# Shaping a helical minibinder against a DUF1947 protein

The target is a DUF1947 domain-containing protein from Thermoprotei: MAKRRFLSKKEAKQLLEAIEAKLGLTDLPREGYEEVEDEDAKLILLNREPFLVILEDGLALPHLKYLLKHGHCFLPKIVVDKGAVKPIGSGADVMAPGIVRIDGSFRENDIAVVTEERMIPIAVVKAIYPSEAVASMKKGKVALNLHYPGDKFWKLSEKL

The starting design is a 63-residue minibinder: SARAEERRLVAQLTGEDKRDKALFRDVLGDSDENVPTLIDIVKILRERRALERAARGLPPLDQ

In silico complex, binder last:
Amino acid sequence: MAKRRFLSKKEAKQLLEAIEAKLGLTDLPREGYEEVEDEDAKLILLNREPFLVILEDGLALPHLKYLLKHGHCFLPKIVVDKGAVKPIGSGADVMAPGIVRIDGSFRENDIAVVTEERMIPIAVVKAIYPSEAVASMKKGKVALNLHYPGDKFWKLSEKL
Amino acid sequence: SARAEERRLVAQLTGEDKRDKALFRDVLGDSDENVPTLIDIVKILRERRALERAARGLPPLDQ
């Protein structure tokens, strides 16, 4: 059973301070935030719609429904080829040979969005290496998959 | 049923909406448990595309 509550003004302020610079988001509302949680997953809603995934360690990242609805946020993009789309969209980590290009820049442990070549978001990932290093890699794992379509965070948002 | 809703949605799709459906059908696979996820994705992308076209002054694709 999912538990759902509104954030207080103090909690919303703390949330915004933690995420605006880190996720490249601007002009976010000061209120309208809810926390939703079941046994497996935790989300933040904005104006009753999915906004953020909250990981067990407290790391926040955009929910794919938010990215799909609002287009790209200002996060860096890892653009992958046709052959990498199904594995990554199903939860696989990003491997260097699948990368077509990187739009923007990231450091180790930064959040990035994986897109296919028409720029449709297919996963949200955490970089293992900085973008400059990834650009020269010909093999190996370069980012960890954190959120993909139909995962536990997506499933929680379907219950709402 | 979710399959019946999927069929009704697919009957309305044209152009890029069909490509988006095909993309996420491939990602999610063909199992019944993923049909609600596919429907949600296609509806979100269709609505976004319609809004983007309206903002550019273009007619809806389904005219």

The target site combines helical residues such as Lys65, Leu68, Lys69 and Trp154 with loops carrying Arg118, Ile120 and Pro149. The binder meets it with helices 2 and 3. All structures and effects here are model predictions, plausible but untested by experiment.

Each round mutates the best binder so far, called the parent sequence, and is compared with it.

## The central surface of helices 2 and 3

What do V27S, I41F and R48N do together? Predicted binding is far weaker. In the parent sequence, Val27 rests against the target's Gly89, Ile41 against its Leu68 and Trp154, and Arg48 hydrogen-bonds to the Leu68 backbone. The variant has no reliable placement, so neither its contacts nor the mutation responsible can be identified.

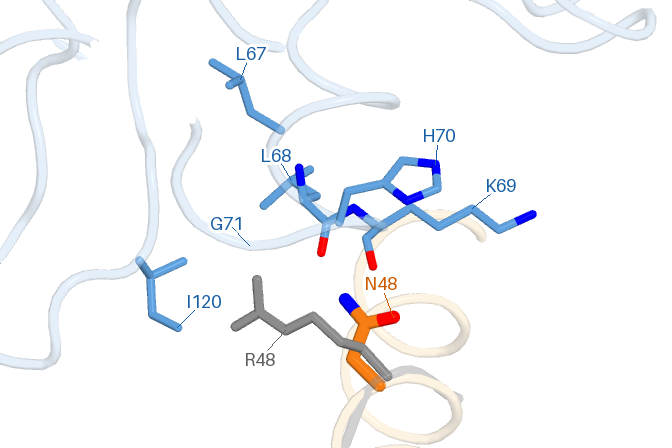
R48N, overlaid on the parent's pose near Leu68, Lys69 and Gly71, with the old side chain gray, the new one orange and target residues blue. Throughout, dashed lines are the polar contacts of just the one model drawn; the discussion ignores those that don't recur across predictions.

How does the binder fare with D20A, F24L and I41V? Predicted binding weakens sharply. Ala20 touches the target's Ile120 but cannot keep aspartate's salt bridge to Arg118. Leu24 meets the target's Leu68, whereas phenylalanine covered Ile120, Ile122 and Pro149. Val41 keeps only Trp154. New contacts elsewhere apparently cannot offset the lost charge pair and smaller side chains.

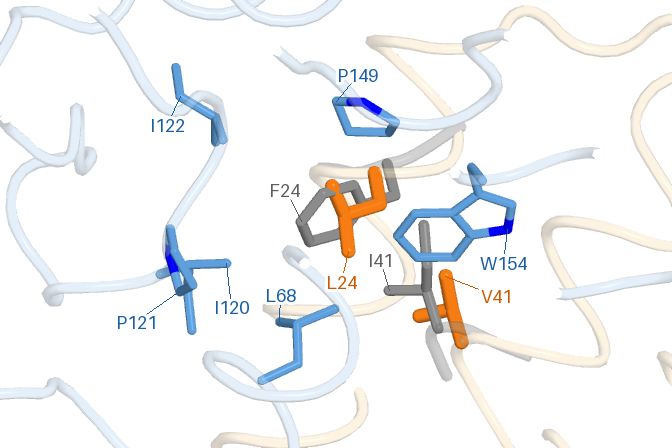
F24L and I41V beside target Leu68, Ile120, Pro149 and Trp154.

What follows from F24D, D40N and R48L? Predicted binding is much weaker, and the model cannot settle on a complex. Aspartate would put a charge on the nonpolar patch that Phe24 covers. Asn40 cannot retain the salt bridge to target Lys65, nor can leucine supply Arg48's side-chain hydrogen bond. Any of these could contribute.

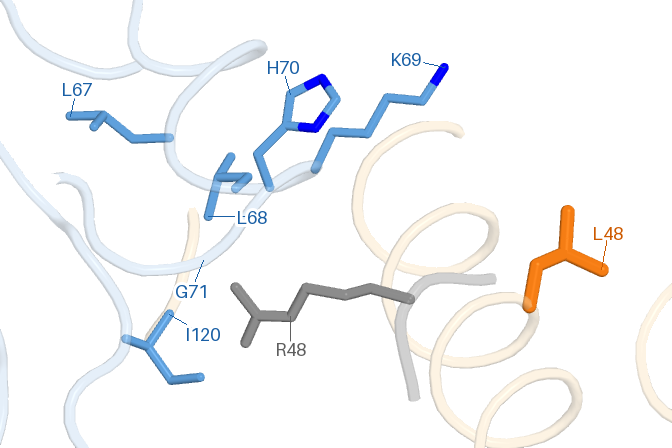
R48L, overlaid on the parent's pose near target Leu68 and Lys69.

What about F24M, V27S and R48M? The result is far weaker predicted binding, with no dependable pose. Methionine is hydrophobic but lacks both Phe24's flat ring and Arg48's charged tip, while serine offers less nonpolar surface than Val27. Their separate costs are unknown.

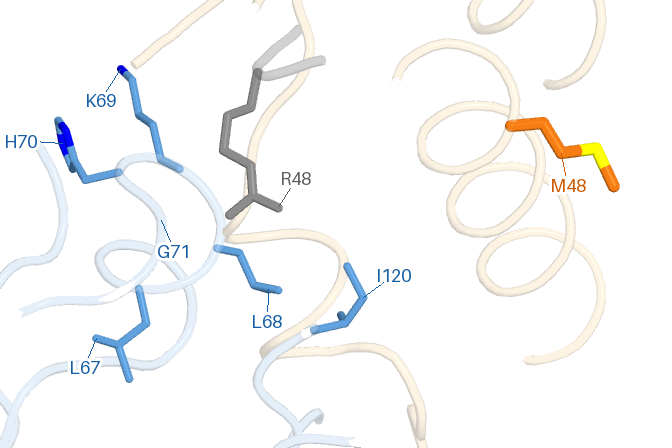
R48M, overlaid on the parent's pose near target Leu68 and Lys69.

How do L28R, T37I and I41E affect the design? Predicted binding falls steeply, and the binder's position becomes uncertain. Charges replace Leu28 and Ile41, which lay against the target's Pro149 and Trp154 respectively, and isoleucine lacks Thr37's hydroxyl for bonding to target Glu158. Mismatched polarity is a plausible cause.

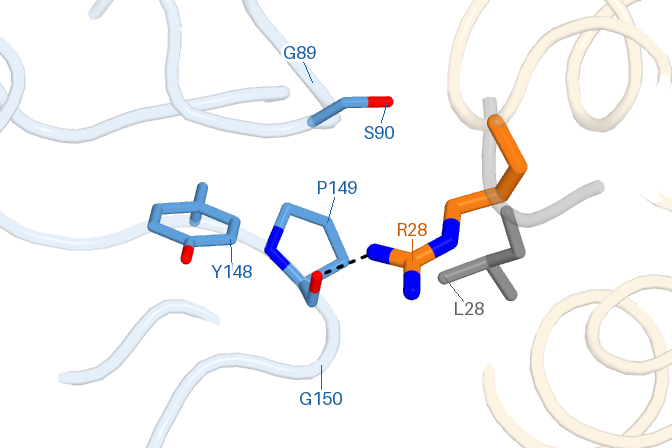
L28R near target Gly89, Ser90 and Pro149.

## The margins of helix 3

What happens with V42A? Predicted binding is stronger, and this variant becomes the parent sequence. Neither valine nor alanine steadily touches the target here, so any effect is probably indirect.

Elsewhere, binder Asp40 gains a hydrogen bond to target Trp154, Asp20 meets Ile120, and Phe24 trades Ile122 for Leu68. Binder Ile41 leaves Leu68, and Glu33 loses its backbone hydrogen bond to target Lys155. The smaller alanine may let the helices settle differently.

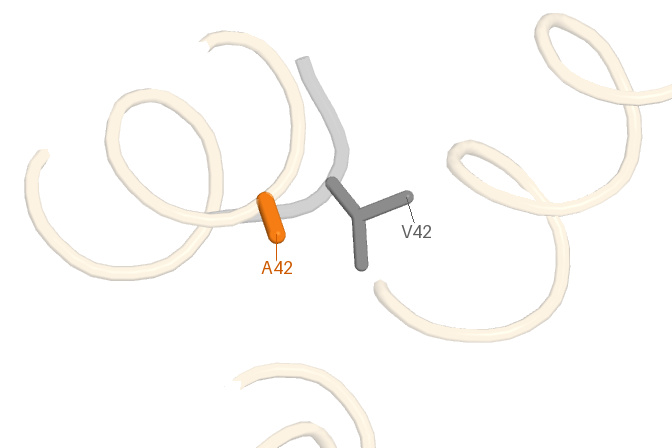
V42A, with no target residue close enough to draw.

What is the effect of R49H? Predicted binding is about the same, so the parent sequence stays. Arg49 lay near the target's Arg118 in the starting design but now has no lasting contact, and histidine makes none either.

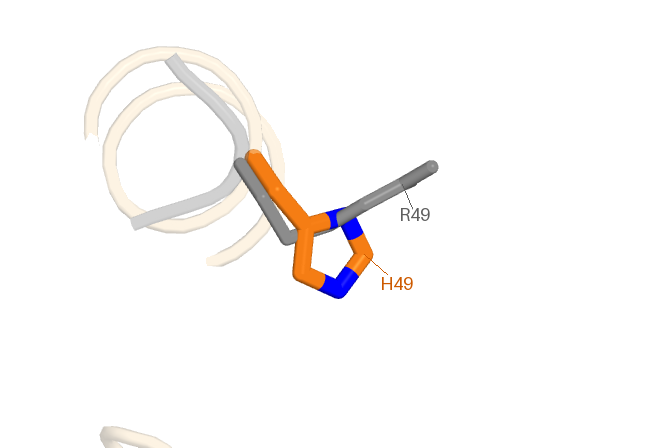
R49H, with no target residue close enough to draw.

And what of E33S? It leaves predicted binding essentially unchanged and is not kept. Glutamate and serine both merely graze the target's Lys155, suggesting that the negative charge contributes little here.

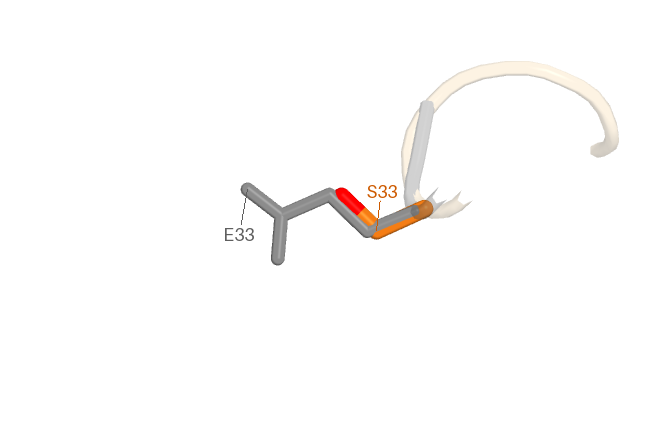
E33S, with no target residue close enough to draw.

## Around the target's Arg118 and Lys65

What comes of D20N, L23F and V27R? Predicted binding is much weaker. Asn20 reduces the salt bridge with target Arg118 to a hydrogen bond, while Phe23 keeps leucine's partners, Glu116 and Ile120. Arg27 leaves the target's Gly89 for Val85 and Lys82, bringing positive charges together. Binder Phe24 also loses Leu68 and Pro149. Poorer electrostatics and disturbed packing may share the blame.

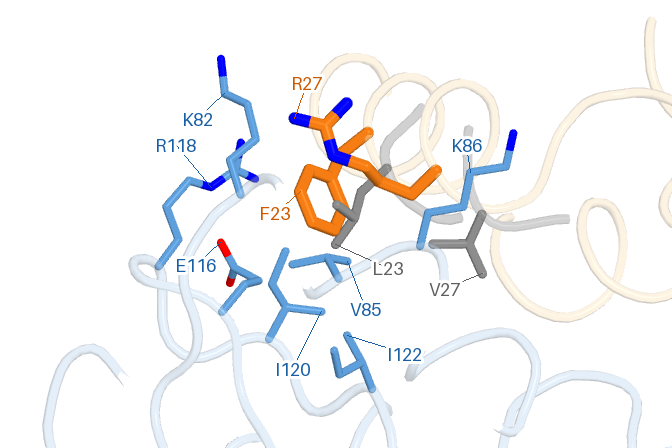
V27R and L23F near target Lys82, Val85, Glu116 and Ile120.

How does D40E perform alone? Predicted binding is weaker. Glutamate preserves the salt bridge to target Lys65 but loses aspartate's close fit against Lys65 and Trp154, including the hydrogen bond to the tryptophan. Moving away from the like-charged target Glu158 does not compensate. With the charge unchanged, the extra carbon probably misplaces the carboxylate.

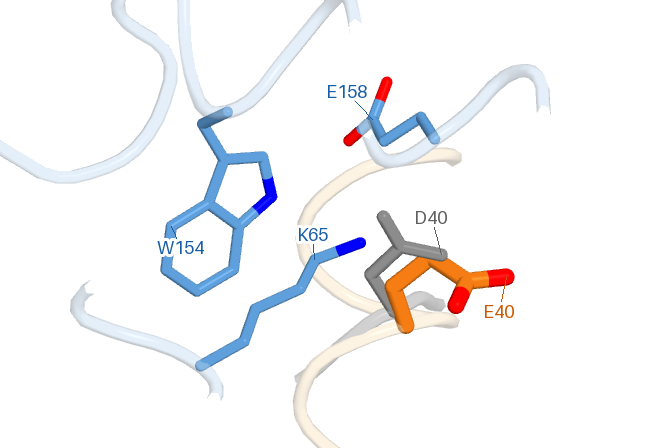
D40E among target Lys65, Trp154 and Glu158.

What if E33L and E47T accompany D40E? Predicted binding is far weaker than for the parent sequence. Glu40 again pairs with target Lys65 and misses Trp154. Thr47 touches the target's Lys69 without glutamate's salt bridge, Leu33 has no steady partner, and binder Leu23 shifts from Ile120 to Val85. D40E probably accounts for part of the loss, and the other mutations cannot be separated.

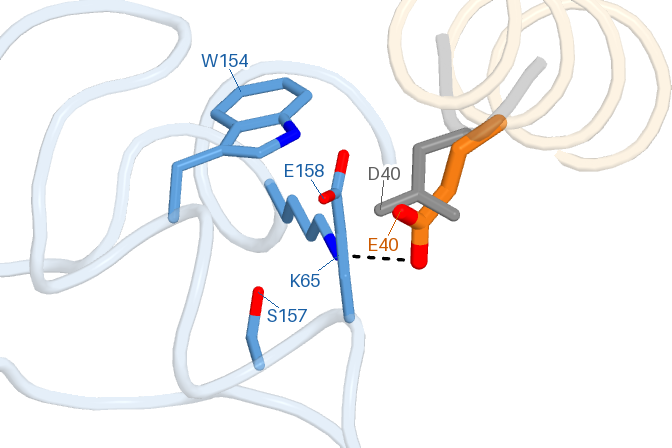
D40E near target Lys65, Trp154 and Ser157.

Where do R19W, L23Y and L51H lead? They make predicted binding much weaker. Trp19 only brushes the target's Arg118, against which Arg19 packed. Tyr23 gives up leucine's fit against Glu116 and Ile120, and His51 loses the target's Lys69. Binder Asp40 also loses its hydrogen bond to Trp154. These rings appear to fit less well than the side chains they replace.

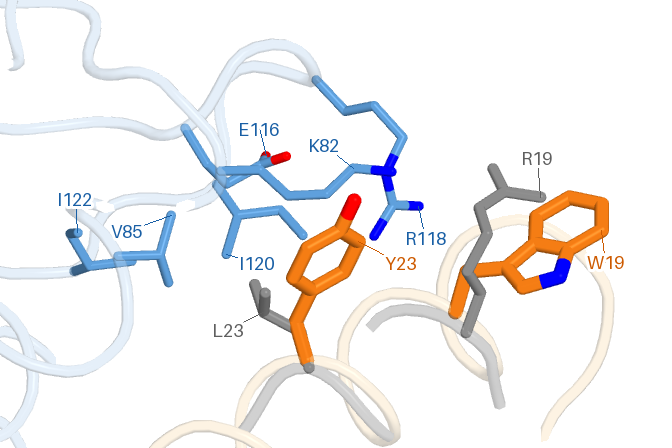
L23Y and R19W near target Glu116, Arg118 and Ile120.

What does R19S do by itself? Predicted binding weakens greatly. Serine removes a positive charge beside the target's Arg118 but scarcely reaches that residue. Arginines can stack despite their like charges, so lost packing may matter more than relieved repulsion, as with Trp19. The contacts alone do not fully explain so large a drop.

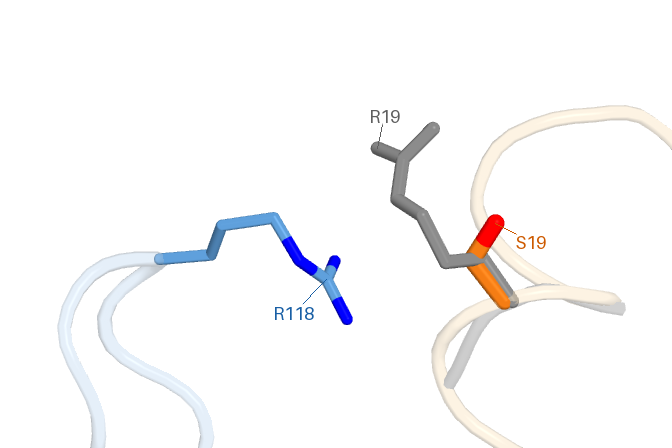
R19S beside target Arg118.

## Helix 3 along the target's lysines

What do I44V, R46L and L61E bring? Predicted binding is stronger, and all three mutations enter the parent sequence. Val44, though smaller than isoleucine, still nestles against the target's Lys65, Leu68 and Lys69. Position 46 and loop position 61 have no steady target contact before or after. The contacts do not explain the gain, and no single mutation can be credited.

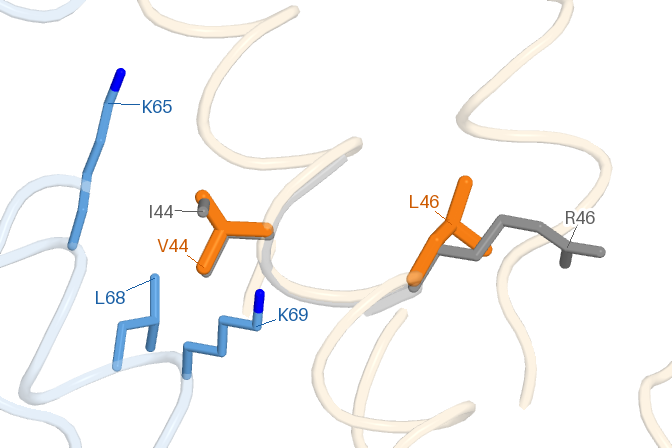
I44V and R46L, shown with target Lys65, Leu68 and Lys69.

How does the design respond to D20E, D40K and I41F? Predicted binding is far weaker, and no convincing pose emerges. Lys40 would face the target's Lys65 with a like charge where aspartate formed a salt bridge. Glu20 lengthens the acid paired with target Arg118, and Phe41 may crowd Trp154. The charge reversal is a likely contributor but is not tested alone.

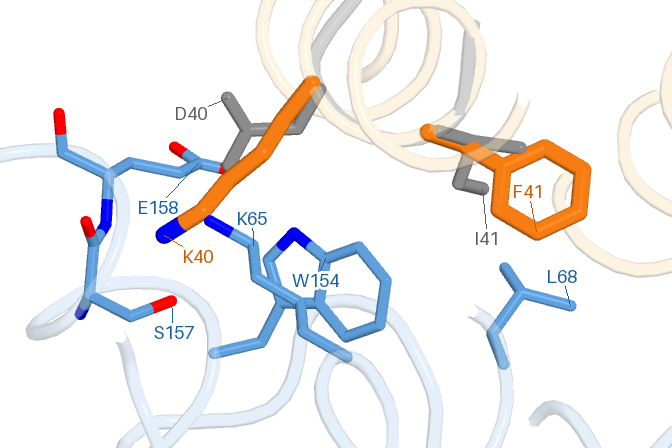
D40K and I41F, overlaid on the parent's pose near target Lys65, Leu68 and Trp154.

What changes with E47Q? Predicted binding holds roughly level, and the parent sequence is retained. Glutamine still lies against the target's Lys69 and replaces the salt bridge with a hydrogen bond. Reach and polarity seem sufficient here without a charge.

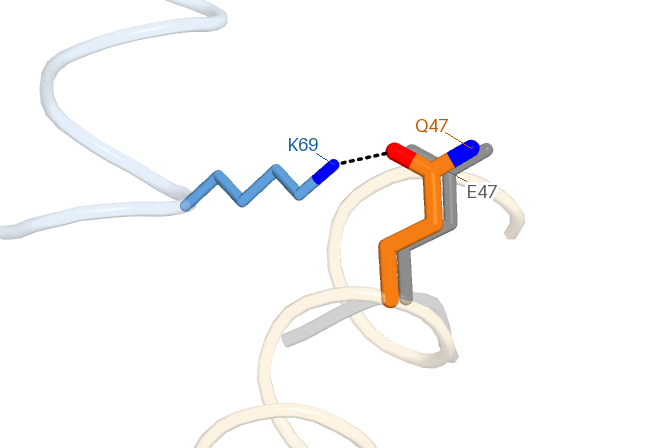
E47Q beside target Lys69.

## The whole interface

The best design carries V42A, I44V, R46L and L61E, and its predicted binding is stronger than the starting design's: SARAEERRLVAQLTGEDKRDKALFRDVLGDSDENVPTLIDIAKVLLERRALERAARGLPPEDQ

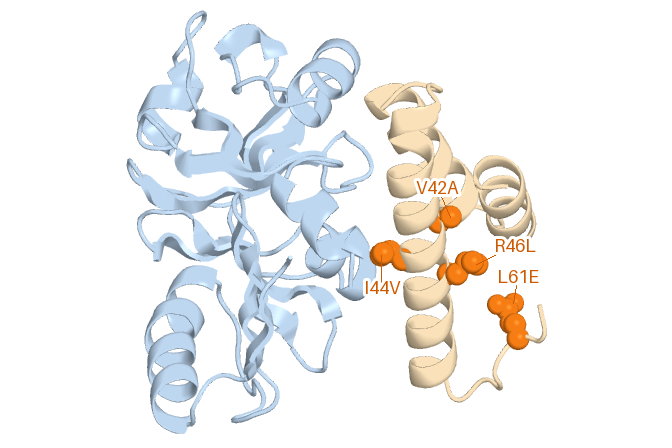
The final complex, with the target pale blue, the binder pale orange and side chains that differ from the start as orange spheres.

On binder helix 2, the predictions favor Arg19 and Asp20 against the target's Arg118. They retain nonpolar Leu23, Phe24, Val27 and Leu28 over the target surface around Ile120, Gly89 and Pro149. Only Arg19 is tested alone, so support for the others comes from contacts and combined mutations.

On helix 3, they favor the short acid Asp40 between the target's Lys65 and Trp154, with Thr37 bonding to Glu158. Aliphatic side chains at binder positions 41, 44 and 45 cover Trp154 and Leu68. Glutamate or glutamine at 47 suits the target's Lys69, alongside binder Arg48 and Leu51. Away from direct contact, alanine is preferred to valine at 42, while positions 33 and 49 tolerate serine and histidine respectively.

The predictions argue against shortening Arg19 to serine or lengthening Asp40 and, less conclusively, against placing charges on the nonpolar patch or positive side chains at 27 and 40, near the target's lysines.